User: The target is a bacterial HEPN domain-containing protein: MKRRTSAARRFAEIENISIAGITERMGPLGLHMYAESFLLAARALPKPAVPFEPVRPYLVCHAIELALKAFLSLRGAAMLELADGPYGHNLESLLTKSIEGNLAEFVSLSESDSDAIRLATTYYRGKVFEYPAVGEALSAYPRMPPVEALFEVAASLVEALRNPCREAT

The starting design is a 67-residue minibinder: MSVEEQFAEVLAYTADSRRQNQVYLRQIRDALEAGDEERANAVADAAEDLIDEVRNHPLVRRFYIPN

Predicted structure:
Amino acid sequence: MKRRTSAARRFAEIENISIAGITERMGPLGLHMYAESFLLAARALPKPAVPFEPVRPYLVCHAIELALKAFLSLRGAAMLELADGPYGHNLESLLTKSIEGNLAEFVSLSESDSDAIRLATTYYRGKVFEYPAVGEALSAYPRMPPVEALFEVAASLVEALRNPCREAT
Amino acid sequence: MSVEEQFAEVLAYTADSRRQNQVYLRQIRDALEAGDEERANAVADAAEDLIDEVRNHPLVRRFYIPN
């Protein structure tokens, strides 16, 4: 092999395995901390004067997504990989996989909690909270539970998963 | 040290490590363009050591999934 090829190959490998790539995927603790941060941010926002304000629902749904991903990360990277990427806004799928992974070990969500997640999934996965011009449903939110129900679910997940995520290696 | 402080520390550490790795990559490229294979390989050794150090850092392993 030419000497240029050897050193040039090492350069390409070092560039490909960047320090940014090493920190590309947060584990259970990082995901949980982000989930808590989004929940706290949602709680810090004032209640809107209108009933269809999208920002608090968006932030709390994102907190739920991150909390469920934190749990799936505790159960194994393969489960998190299945929930990652372009399917990351599918709260119902994340919940289903979390139940299959025995989420009940740490927290028992009520039937109404689970229903709140399922109802919110349509709006969250459809990016209705992000793109008001696309989501004429913003004026109706006809099947959205009260945002307070989503806050309760997020709080339950964040609280129950805190110690498990802190104790994960 | 609290989990919050550990997270702040790992963010600072990885930011500094990213900056240093970019310095190494520039030095390797410059050495290759100059035909200085010895220099290129010496800097590549240092860059690979940094990558290994970051991968094995206890806080990086605590907050991230290793590749």

Where does it sit?

Reply: Binder helices 1 and 2 cover the target's hydrophobic F11, I14 and I19 and form salt bridges with its R10. The start of helix 1, helix 3 and the tail loop meet a second patch around target M26, L29 and M33. All structures and outcomes here are computed predictions, untested by experiment.

User: Taking this design as the incumbent, the best so far, what do F7→E, R55→E, R61→Q and F63→P do?

Reply: Predicted binding is much weaker, with no reliable pose. Binder F7 and F63 normally cover target M33. A charge probably suits that patch poorly, and proline may disrupt the backbone hydrogen bond to target G27.

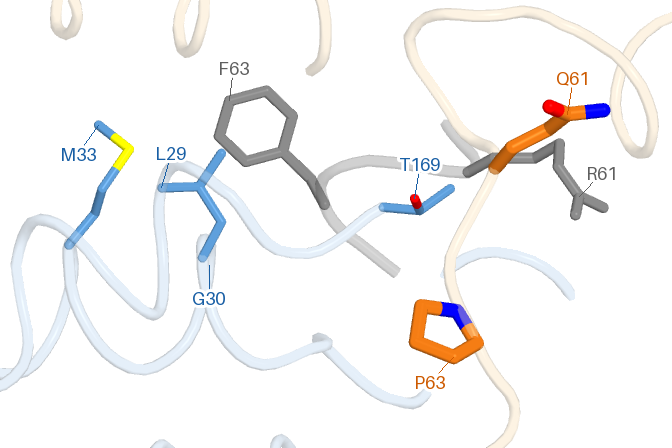
F63→P and R61→Q overlaid on the earlier pose near target L29, M33 and T169, with old side chains gray, new ones orange and target residues blue. Each close-up shows one of several predicted models, with close polar atoms joined by dashes; the text follows the consensus of the predictions, so the two can differ.

User: What about L25→H and Y64→K?

Reply: They leave predicted binding far weaker and the placement uncertain. Polar groups replace a leucine against target F11 and I14 and a loop tyrosine against target T23 and M26, possibly costing hydrophobic contact.

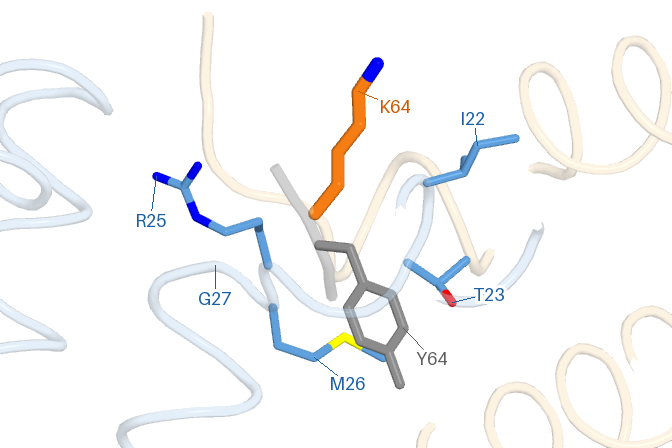
Y64→K near target T23, R25 and M26.

User: And E4→Q with N41→H?

Reply: Predicted binding is about the same, so the incumbent stays. Histidine in helix 2 preserves hydrogen bonding to target R10 and adds contact with S6 and A7, perhaps offsetting binder E4's lost salt bridge to target R166.

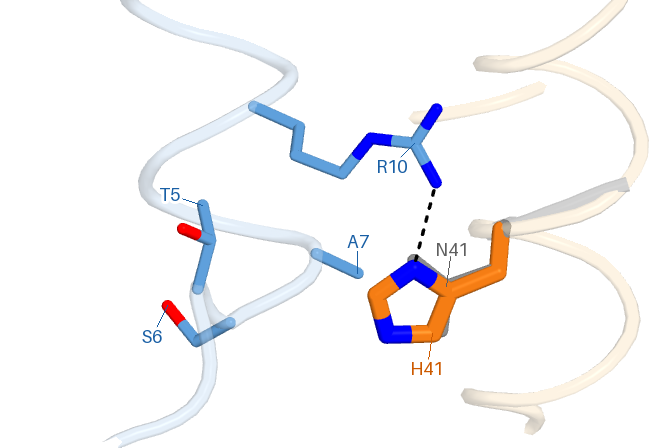
N41→H near target S6, A7 and R10.

User: In the tail, Y64→M and I65→P?

Reply: Predicted binding is stronger, and this variant becomes the incumbent. Methionine keeps contact with target T23 and proline with G27, though a backbone hydrogen bond to target R25 disappears. Proline may stiffen the loop; binder R18 also gains hydrogen bonds to the target backbone.

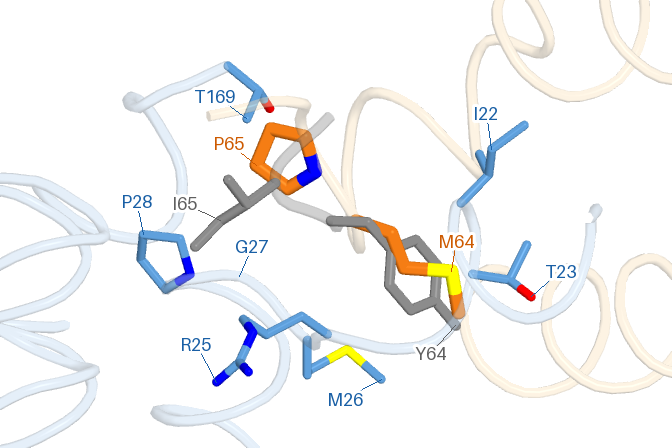
Y64→M and I65→P near target T23, R25 and G27.

User: In helix 1, T14→Q and L25→H?

Reply: This variant has much weaker predicted binding and no dependable pose. The original residues touch target T23 and the F11 patch, respectively. Histidine's second appearance in a loss suggests a poor fit, without isolating it.

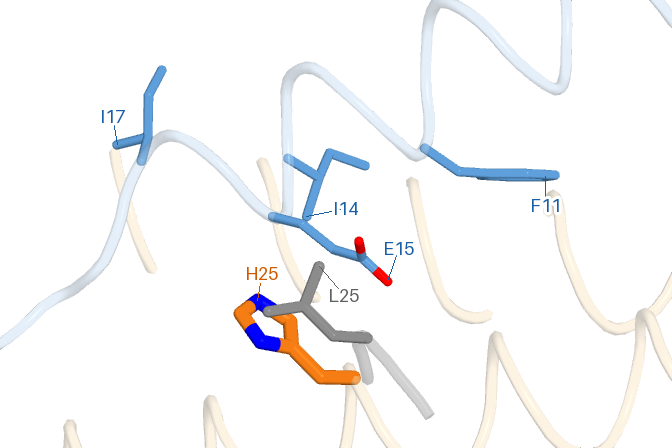
L25→H near target F11, I14 and E15.

User: How about I28→T and R61→K?

Reply: Predicted binding weakens. Threonine still meets target F11 but offers its ring less hydrocarbon, a plausible cost. The lysine in helix 3 only grazes target T169.

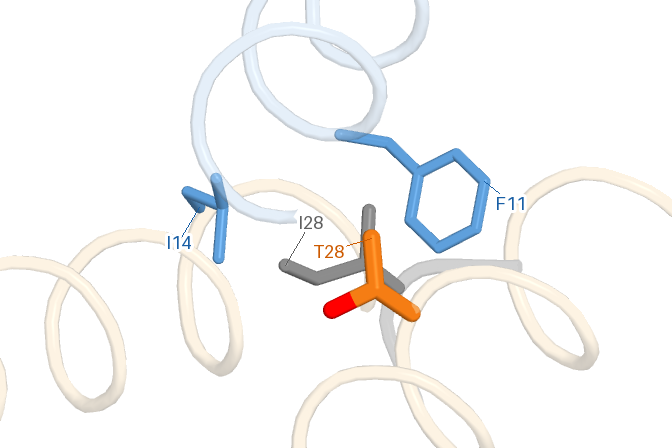
I28→T near target F11 and I14.

User: L25→F, R29→V, A47→R and F63→N?

Reply: Predicted binding is far weaker, and the pose is unresolved. Arginine may crowd target I14, where alanine fits in helix 2, while asparagine lacks the ring that covers target M26, L29 and M33.

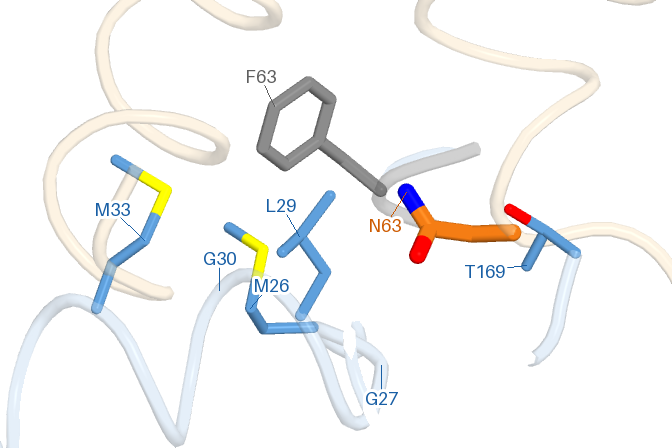
F63→N overlaid on the earlier pose near target M26, L29 and M33.

User: What happens with A44→K and M64→L?

Reply: Much weaker binding is predicted, without a trustworthy pose. Binder A44 lies against target R10, so lysine could bring crowding and repulsion. Leucine's effect beside target T23 cannot be separated out.

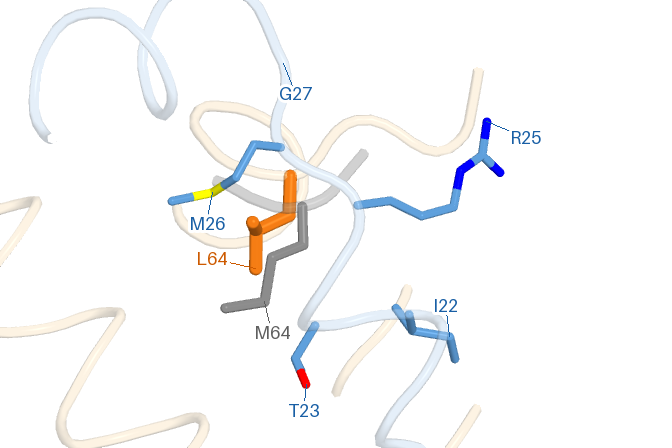
M64→L near target T23, R25 and M26.

User: N21→Q, I28→V, R29→N and E48→V?

Reply: Together they make predicted binding much weaker. Glutamine gains a hydrogen bond to the backbone of target I19, but binder E48's salt bridge to target R10 and binder R18's hydrogen bonds vanish, probably outweighing it.

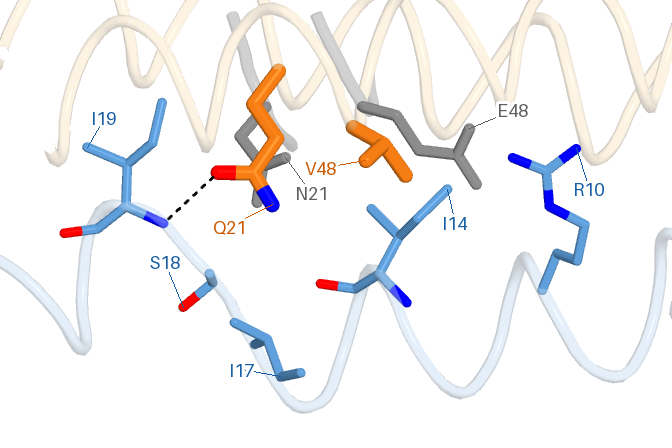
N21→Q and E48→V near target R10, I14 and I19.

User: And E4→D, R29→F, E37→R and M64→F?

Reply: Predicted binding is weaker. The loop phenylalanine adds contact with target M26, but binder F29 hardly reaches target F11, and binder R18 again loses its hydrogen bonds.

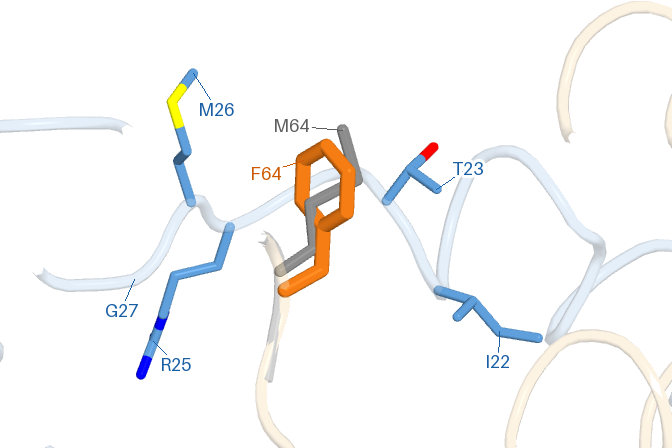
M64→F near target T23 and M26.

User: What of F7→M, I28→S, R55→M and F63→M?

Reply: Predicted binding becomes far weaker, with no settled placement. Flexible methionines may not reproduce the rings' fit around target M26 and M33, and serine offers target F11 little surface.

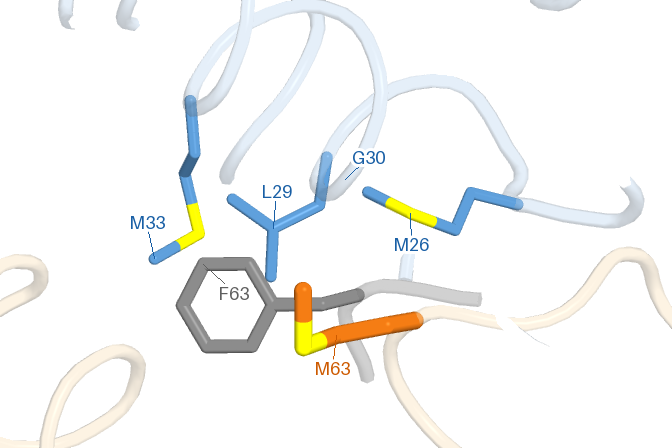
F63→M near target M26, L29 and M33.

User: Along helix 1, T14→I, R18→E, N21→L and L25→K?

Reply: Predicted binding strengthens, and all four replacements carry forward. Isoleucine adds contact with target I19, and leucine with target I17. Glutamate hydrogen-bonds to the target backbone at I19 and A20. Lysine leaves target F11, keeps its stem against target I14, and bonds to the backbone at E15 and I17. This stretch seems to suit hydrophobic cover combined with backbone partners, though no single replacement can take the credit.

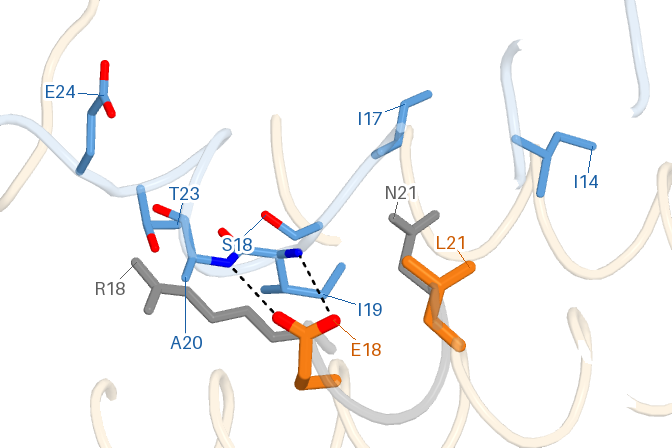
R18→E and N21→L near target I17, S18, I19 and A20.

User: F63→L and N67→R?

Reply: Predicted binding is much weaker. Leucine retains the backbone bond to target G27 and contact with L29 but loses G30, suggesting that the ring's shape matters. The terminal arginine also trades a hydrogen bond to target R25 for contact with E24.

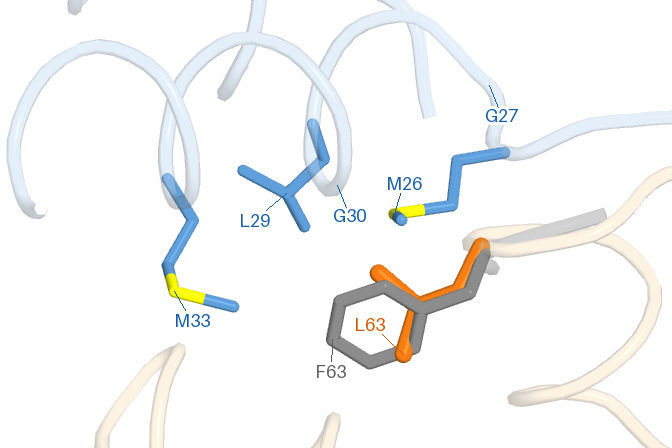
F63→L near target G27, L29 and G30.

User: How do S17→I, I28→R, A47→P and F63→Q fare?

Reply: Their predicted binding is far weaker, with no credible pose. Proline may distort helix 2, while arginine and glutamine replace hydrophobic partners of target F11 and L29.

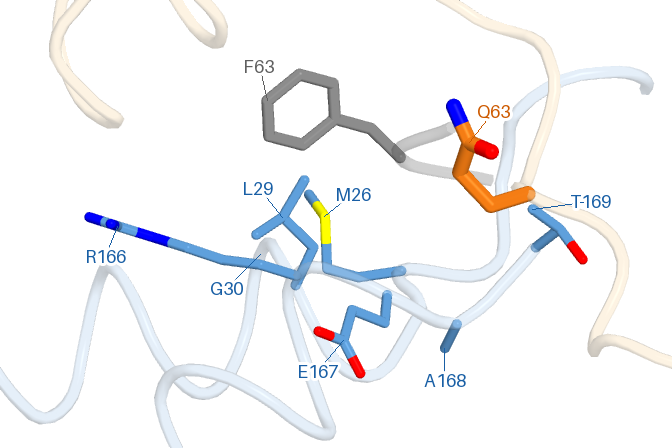
F63→Q overlaid on the earlier pose near target M26, L29 and G30.

User: On the binder, I14→W, I28→W, A47→F and F63→M?

Reply: Much weaker binding is predicted here too, and the placement is unclear. Large rings may overfill the spaces against target I19, F11 and I14, while helix 3 loses its ring beside target L29.

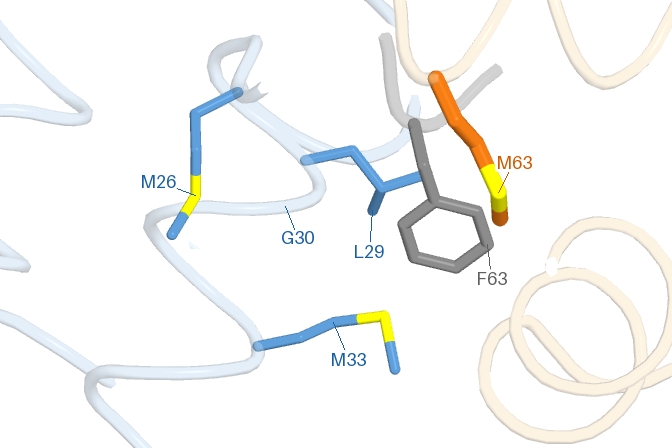
F63→M near target M26, L29 and G30.

User: V3→Y, K25→Y, N41→W and M64→W?

Reply: Predicted binding comes out far weaker. All four aromatics touch the target, but lysine's bonds to the backbone of target E15 and I17 are gone, as is binder E18's bond to target A20. Extra bulk apparently cannot compensate.

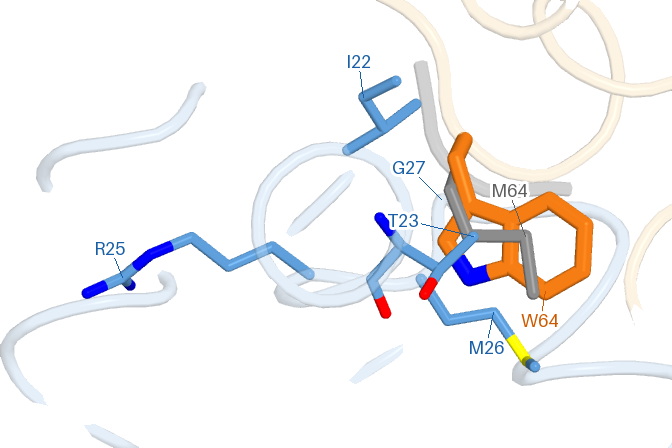
M64→W near target T23, R25 and M26.

User: What about E4→Q and V10→Y?

Reply: Stronger predicted binding makes this the incumbent. Glutamine stays against target M33 and removes a negative charge near target E36, while tyrosine brushes target T23 and M26, which valine does not steadily reach. Relieved repulsion may help, but the earlier variant containing E4→Q shows no gain, so tyrosine or the changed background may matter.

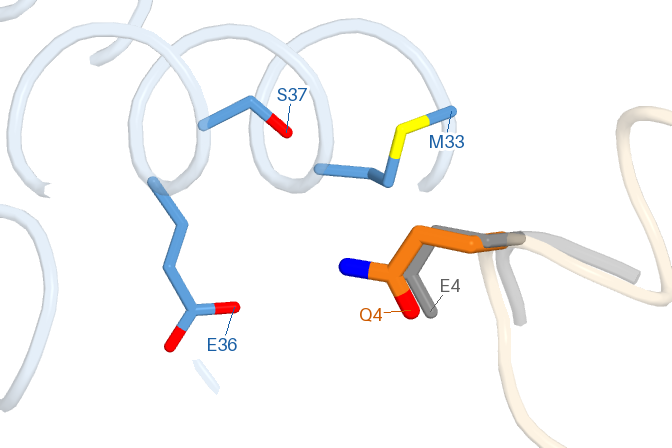
E4→Q near target M33, E36 and S37.

User: K25→R and I51→L?

Reply: The pair weakens predicted binding. Arginine keeps lysine's backbone partners and adds target I14, and leucine reaches target I19. Binder E18, L21 and E48 lose some packing, but the contacts do not clearly explain the result.

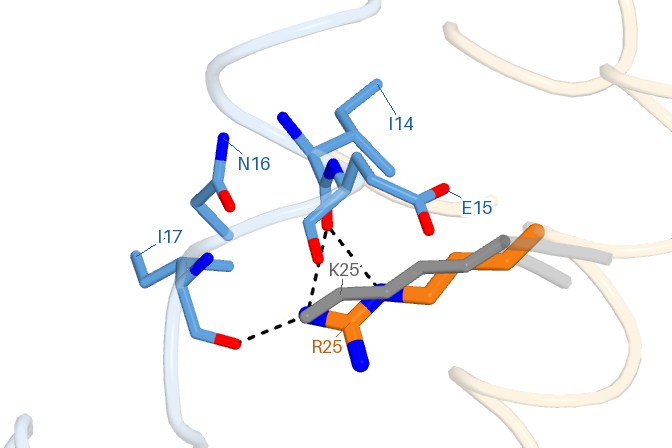
K25→R near target I14, E15 and I17.

User: And Q6→E with A46→L?

Reply: Predicted binding is essentially unchanged, so neither is kept. Both positions are peripheral: glutamate just skims target L29, and leucine, like alanine, makes no lasting contact.

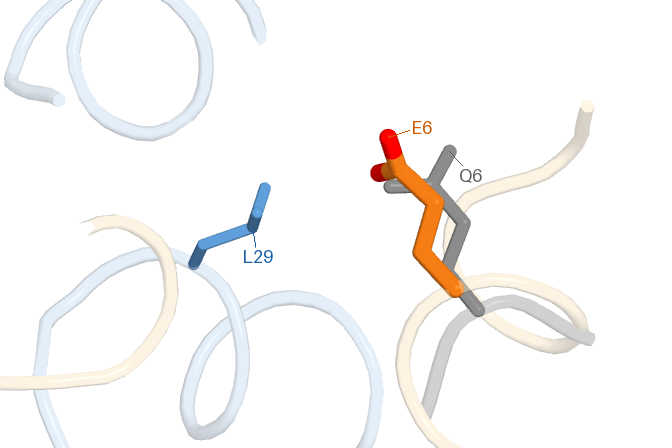
Q6→E near target L29.

User: Which design is best overall?

Reply: The incumbent carries E4→Q, V10→Y, T14→I, R18→E, N21→L, L25→K, Y64→M and I65→P, with a confidently modelled interface and much stronger predicted binding than the start: MSVQEQFAEYLAYIADSERQLQVYKRQIRDALEAGDEERANAVADAAEDLIDEVRNHPLVRRFMPPN

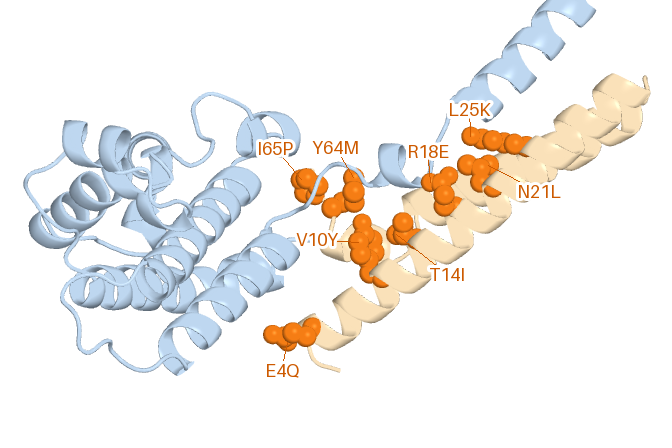
The final complex, with the target pale blue, the binder pale orange and side chains that differ from the start as orange spheres.

User: What does this target want from a binder?

Reply: The predictions favor hydrophobic binder I14, L21 and I28 along the target surface from F11 to I19, with binder E18 and K25 bonding to its backbone. They favor keeping acidic binder D45 and E48 beside target R10, and small residues at binder positions 44 and 47. Around target T23 to M33, they favor binder F7 and F63, followed by M64 and P65 in the tail.

Avoid replacing binder F63 or I28, enlarging its interface alanines, or trading hydrogen bonds to the target backbone for aromatic bulk. Each accompanies weaker predicted binding, although every variant combines replacements, so these individual preferences remain inferences.